# Minibinder variants against the immunity protein Imm1

The target is the immunity protein Imm1 from Paraburkholderia, or possibly one domain of it.

Target sequence: MHIPDTSLSPVREREQAEAVAQDERQYARAFAQGQQAALTLLHPHEARAIAGISTQYIIDDDWYPVPAYGWGLDLYMAAHGLDDPCDASRDDIESFAEKLLGTAYPDAVAVCGFIGGVADVVDRL

Starting binder sequence: RRGRPLTLSEIVRSIRVLQRVALESGAKSLKELAEIAIQALRDEGLTDPAENAEDVVNDIDPDKLEKIPPSPRALLLLFAFVRA

Backbone model:
Amino acid sequence: MHIPDTSLSPVREREQAEAVAQDERQYARAFAQGQQAALTLLHPHEARAIAGISTQYIIDDDWYPVPAYGWGLDLYMAAHGLDDPCDASRDDIESFAEKLLGTAYPDAVAVCGFIGGVADVVDRL
Amino acid sequence: RRGRPLTLSEIVRSIRVLQRVALESGAKSLKELAEIAIQALRDEGLTDPAENAEDVVNDIDPDKLEKIPPSPRALLLLFAFVRA
Repeated sequence: MHIPDTSLSPVREREQAEAVAQDERQYARAFAQGQQAALTLLHPHEARAIAGISTQYIIDDDWYPVPAYGWGLDLYMAAHGLDDPCDASRDDIESFAEKLLGTAYPDAVAVCGFIGGVADVVDRL
Repeated sequence: RRGRPLTLSEIVRSIRVLQRVALESGAKSLKELAEIAIQALRDEGLTDPAENAEDVVNDIDPDKLEKIPPSPRALLLLFAFVRA
């Protein structure tokens, strides 16, 4: 019995393909949620802030601590123009994420998809 | 900034690479982390995502990127434009 190269591990390849497909579905769902939020839930200035989160966050602001409870903090701070995470309560962050993404604890794929969907709408205005 | 259009598969595979690199790299700054991440995207054959990510880094003052601590959150937010 030899140890073959990675091309001979079909179980591993199938598992990776299934994980990617699940993430694709999650990204697409979150993208649609971002489009809807930008059209119906977010004020225009909130949508612009979320759409520009990477440039505003990196170019104009200092780093800030990663909170233990998830990715909703970045969306909340962008939408409300906050630069200090101590000004945000956990309940408010979780409620905001629940409203926009249907979960208090969205993961990275969901947040990236959501931002993409918001940006898609913002770029069309 | 738009960059090259990406397929959904490219976007998701790129996010997965970025998460892995951010957890594993031992980078000392966001600048170093971003450089490692761009190379990791190229190593995975994600050429268009890597070029989009490189364009982002090239548009930002490197001194600002050097001051930001490396983290998975910072890396993914930096490259959130890795999208269609």

All structures here are modeled, so every effect on binding is a prediction rather than a measurement.

## R73->K and L76->A

Together, R73->K and L76->A in binder helix 5 are predicted to bind much worse than the starting design, which serves as the template until a variant improves on it. In the template, R73 forms a salt bridge with target D74 and a hydrogen bond to the backbone of G70, while both R73 and L76 pack against target W71. The variant has no reliable pose. Lysine keeps the charge, whereas alanine gives up most of leucine's nonpolar surface, but the two effects cannot be separated here.

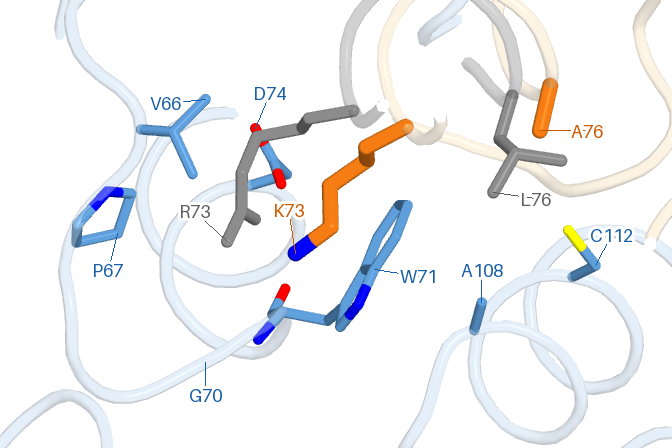
R73->K and L76->A overlaid on the template pose near target G70, W71 and D74, with old side chains gray, new ones orange and target residues blue. Each close-up shows one of several predicted models, with close polar atoms joined by dashes; the text follows the consensus of the predictions, so the two can differ.

## L18->R, G26->D, S29->T and V56->I

Predicted binding is far weaker with L18->R, G26->D, S29->T and V56->I. None of the original residues, spread over binder helices 1 and 3 and loop positions, touches the target consistently, yet the variant cannot be placed with confidence. Lost contacts do not explain this, though the binder's own fold may be disturbed.

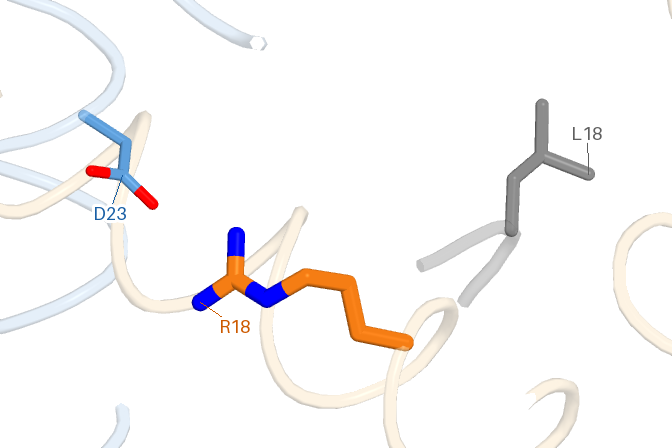
L18->R overlaid on the template pose, with target D23.

## V12->L

V12->L in binder helix 1 is predicted to impair binding severely. Leucine lies against the same target residues as valine, D23, E24 and Y27, but the pose shifts and binder R13 loses touch with target V20. The site seems to fit valine closely, so a longer side chain may push the helix out of position.

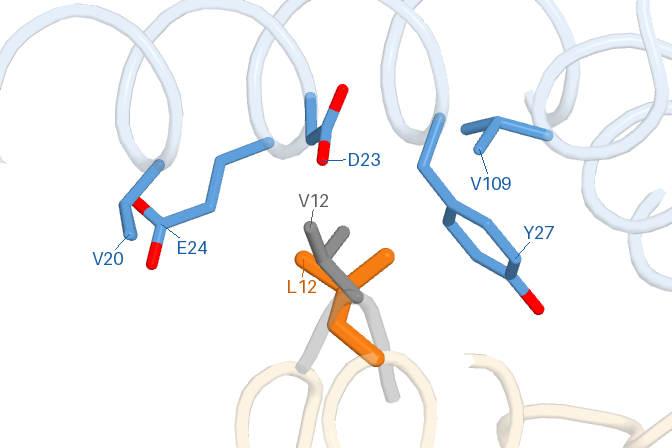
V12->L beside target D23, E24 and Y27.

## L8->R and A74->W

The variant with L8->R and A74->W is predicted to bind much worse. Binder L8, in helix 1, rests on target E24 and Y27, while binder A74, in helix 5, only grazes Y57 and I58. No dependable pose emerges. Arginine may suit the aromatic contact poorly, or tryptophan may be too large for its space.

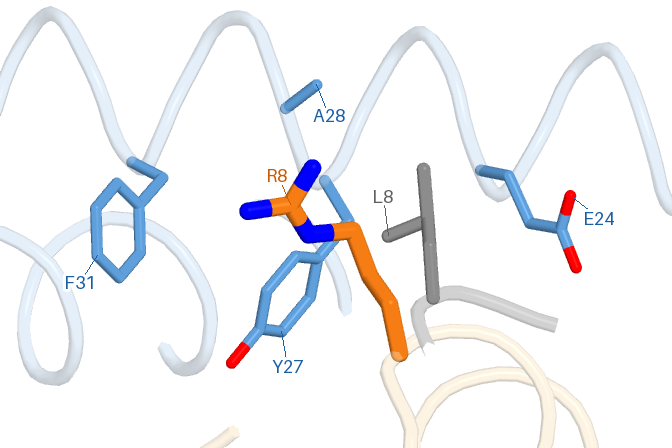
L8->R near target E24, Y27 and F31.

## V12->F and K67->I

Combining V12->F with K67->I makes predicted binding far weaker and leaves the pose uncertain. Binder K67, in helix 4, has no lasting target contact. An aromatic ring in V12's place against target D23, E24 and Y27 could crowd the site, as leucine appears to, although K67->I may also contribute.

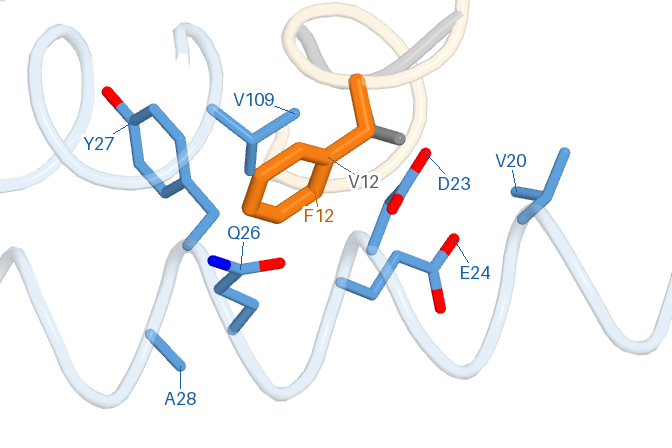
V12->F overlaid on the template pose among target D23, E24 and Y27.

## R2->K

R2->K leaves predicted binding essentially unchanged, so the template stays. The arginine, in the binder's N-terminal loop, forms a salt bridge with target D123 that lysine does not maintain. Meanwhile binder I15 gains contact with target V109, and R16 pairs with target D107. Either the peripheral bridge matters little or these gains offset it.

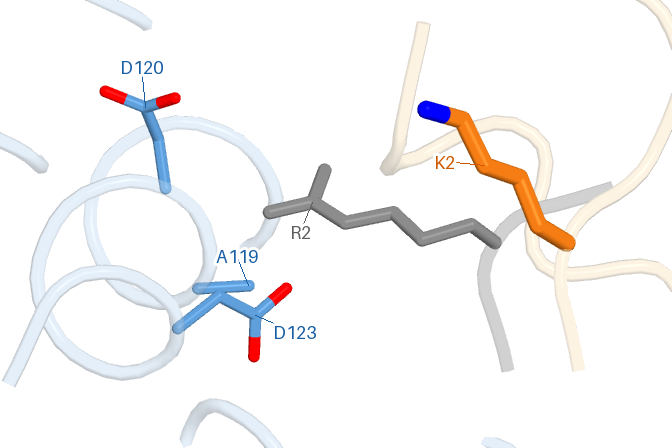
R2->K near target D120 and D123.

## R13->W, R16->Y, R73->W and L76->T

With R13->W, R16->Y, R73->W and L76->T, predicted binding is about the same, and none is carried forward. In binder helix 1, W13 still meets target V20, and Y16 trades the salt bridge to D23 for a hydrogen bond. In helix 5, W73 gives up the bridge to target D74 but lies across P65, P67, G70 and W71, and T76 still touches W71. Binder V12 and I15 lose target Y27, while I15 gains V109. Aromatic packing may compensate for the missing charge pairs.

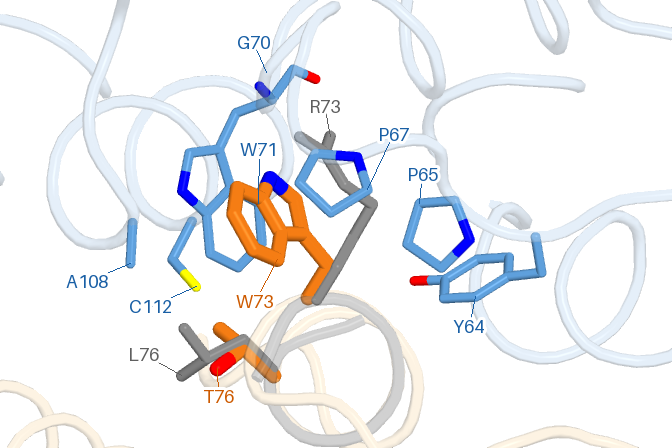
R73->W and L76->T around target P65, P67, G70 and W71.

## R16->P

R16->P is predicted to bind far worse. Binder R16 reaches target V20 and forms a salt bridge with D23; proline holds no target contact, and the binder adopts a different pose. Proline also lacks the backbone NH that a helix needs, so it probably distorts helix 1 as well.

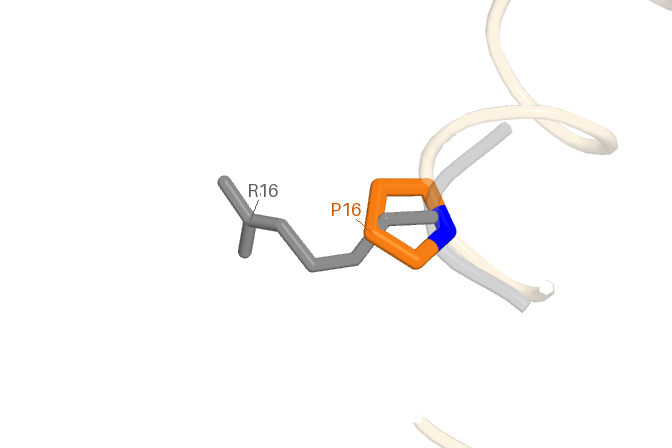
R16->P with the old binder overlaid on the new pose and no target residue near enough to draw.

## L8->F and R16->K

L8->F with R16->K is predicted to impair binding greatly, and the model settles on no clear pose. Both binder replacements keep the general chemistry of helix 1. However, phenylalanine may be too broad against target E24 and Y27, and lysine is shorter than the arginine that pairs with target D23. Either could be responsible.

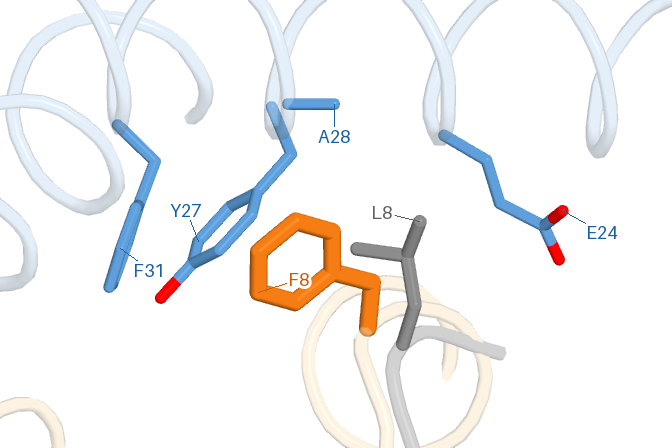
L8->F beside target E24, Y27 and F31.

## Q19->E and V56->F

Q19->E and V56->F together are predicted to improve binding, and this variant becomes the template. In binder helix 1, Q19 only brushes target A108, whereas E19 packs against it. In helix 3, F56 reaches target T55, where valine had no steady partner. The pose shifts, bringing binder I15 onto target A108 and V109 and giving R16 a salt bridge with D107. Closer seating of helix 1 may explain the gain, though neither replacement can be credited alone.

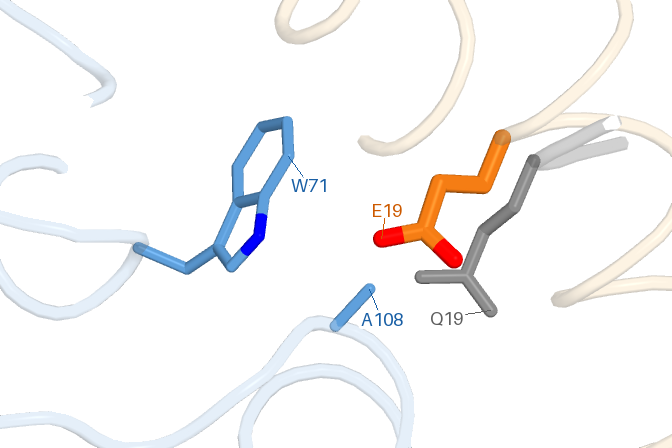
Q19->E next to target A108 and W71.

## E19->Y

Predicted binding is much weaker after E19->Y. Binder E19 sits against target A108, and with tyrosine there the complex has no trustworthy pose. The ring may be too bulky for this spot, or the negative charge may help organize the arginine-rich helix 1.

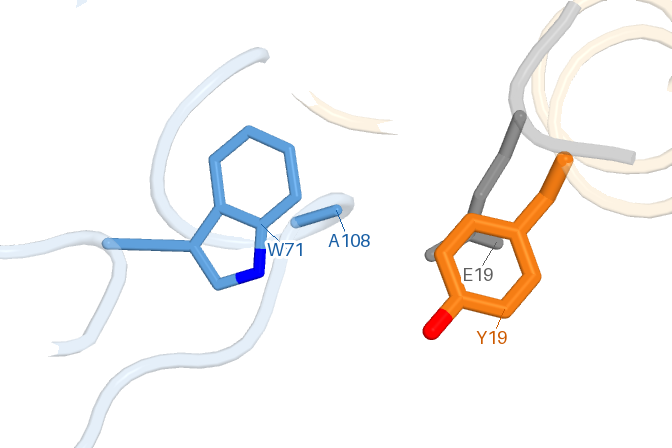
E19->Y next to target A108 and W71.

## R16->N and I68->R

The pair R16->N and I68->R is predicted to bind far worse. Binder R16 now bridges target D23 and D107 and touches V109; the short, neutral asparagine keeps only a hydrogen bond to D23. In a binder loop, R68 skims target I58 through D62, where isoleucine made no steady contact. As the pose shifts, binder R83 gains a hydrogen bond to the backbone of target A51, but R13, I15 and R73 lose target V20, A108 and V66, respectively. The missing salt bridges are a plausible, unisolated cause.

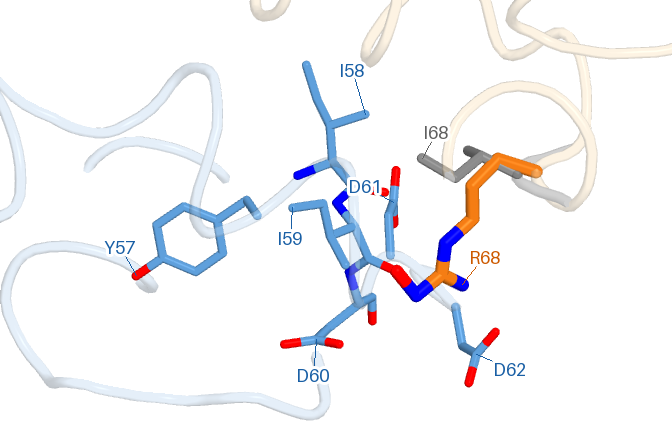
I68->R alongside target I58 through D62.

## I68->T

I68->T has little effect on predicted binding and is not kept. Threonine gives this binder loop a hydrogen bond to the backbone of target I59, but the pose moves and binder R73 loses contact with target V66 and L73. Gain and loss may cancel.

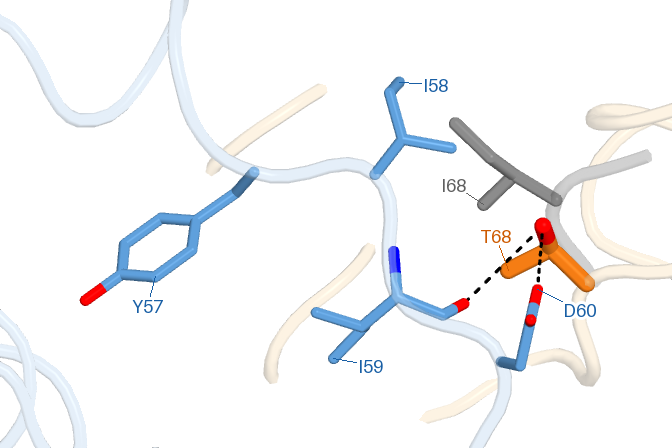
I68->T near target I58, I59 and D60.

## R73->K

On its own, R73->K is predicted to bind better, and it enters the template. Lysine keeps the salt bridge with target D74 and the packing on V66 and W71, releases Y64 and L73, and donates a hydrogen bond to the backbone of G70. In the shifted pose, binder K64 hydrogen-bonds to the backbone of target I59, and L77 meets W71. The compact ammonium group may fit this site better. That casts suspicion on L76->A in the first variant, although the template was different then.

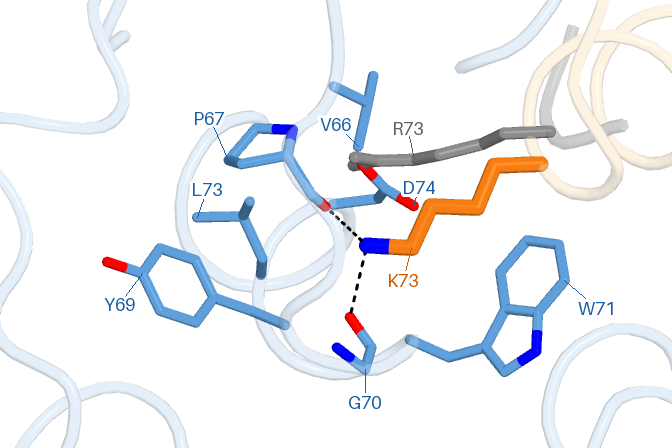
R73->K among target V66, G70, W71 and D74.

## E44->N

Predicted binding holds level with E44->N, and the template is unchanged. Neither side chain at this position in binder helix 2 keeps a target contact, so the charge seems dispensable.

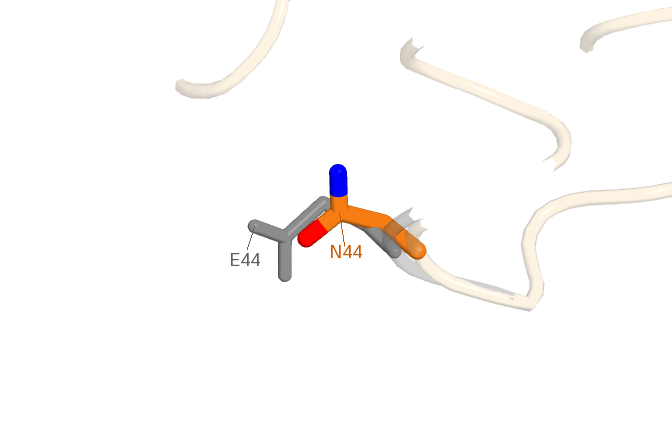
E44->N, with no target residue near enough to draw.

## L8->F and R16->Q

L8->F with R16->Q gives much weaker predicted binding and no credible pose. Glutamine cannot form binder R16's salt bridges with target D23 and D107, and phenylalanine again enlarges the side chain facing target E24 and Y27. Both variants with L8->F fare badly, but both also replace R16, so the cause remains open.

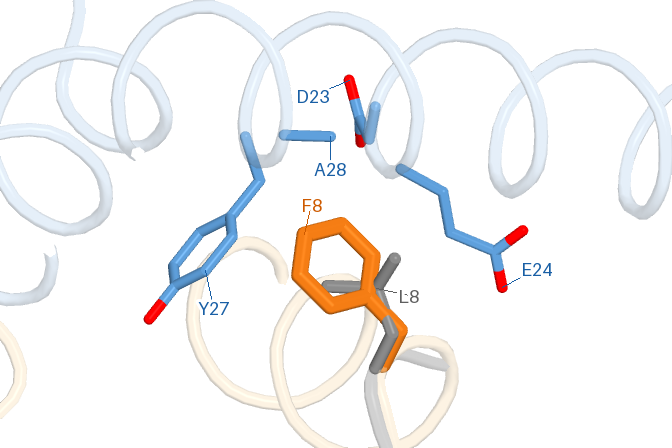
L8->F overlaid on the template pose near target E24 and Y27.

## R20->K, E44->N, L77->Y and R83->K

The variant with R20->K, E44->N, L77->Y and R83->K is predicted to improve binding, and all four are kept. In binder helix 5, L77 packs on target I53, Y57 and W71. Tyrosine leaves Y57, retains I53 and W71, adds P65 and I115, and hydrogen-bonds to D74. Binder positions 20 and 44 stay clear of the target, K83 drops the arginine's salt bridge with target D123, and binder S9 loses a backbone hydrogen bond to target E24. Y77 is the likeliest source of the gain, since its ring suits the nonpolar patch and its hydroxyl the nearby acid, but it is never tested alone.

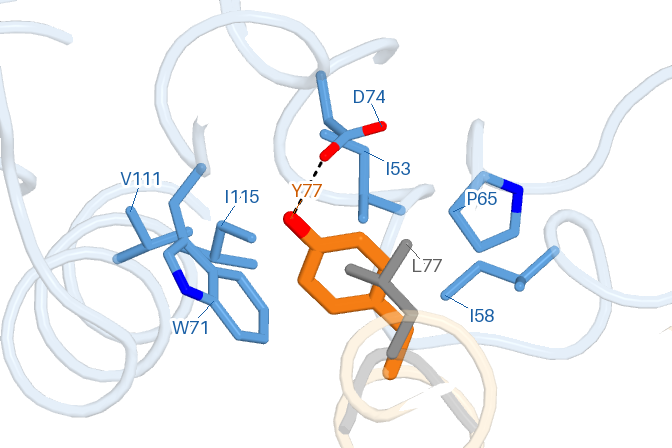
L77->Y among target I53, P65, W71, D74 and I115.

## The best design and what Imm1 favors

This last variant is the best overall, with a confidently modeled interface and far stronger predicted binding than the start. It carries Q19->E, R20->K, E44->N, V56->F, R73->K, L77->Y and R83->K.

Final binder sequence: RRGRPLTLSEIVRSIRVLEKVALESGAKSLKELAEIAIQALRDNGLTDPAENAEDFVNDIDPDKLEKIPPSPKALLYLFAFVKA

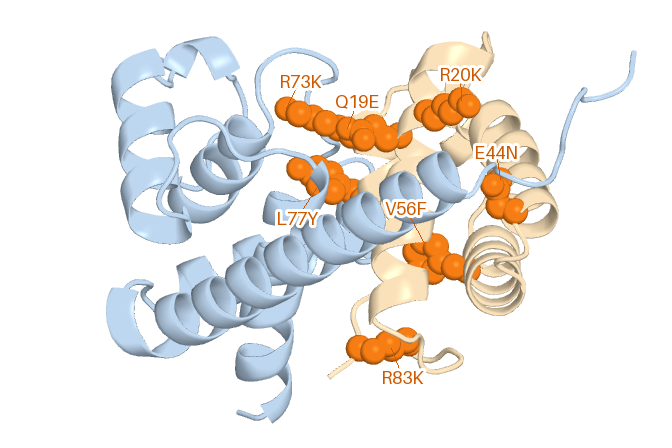
The final complex, with the target pale blue, the binder pale orange and side chains that differ from the start as orange spheres.

The predictions favor an interface carried by two binder helices. On helix 1, aliphatic L8, I11, V12 and I15 cover target Y27, with I15 extending to A108, V109 and C112. R13 rests on target V20, and the long, positive R16 spans target D23 and D107. Tyrosine at 16 is tolerated in one combination, but every variant with proline, lysine, asparagine or glutamine there is predicted to bind much worse.

On helix 5, the predictions favor surrounding target W71 and satisfying D74: lysine at 73 to meet the acid and nearby backbone carbonyls, leucine at 76 against the ring, and probably tyrosine at 77. Binder K64, P69 and S71 add contacts with target D61, Y64 and P67, respectively. Salt bridges to target D123 appear optional.

The predictions argue against enlarging binder V12, putting tyrosine at 19 or placing proline at 16. Less certainly, they also disfavor replacing L8 or trimming L76 to alanine.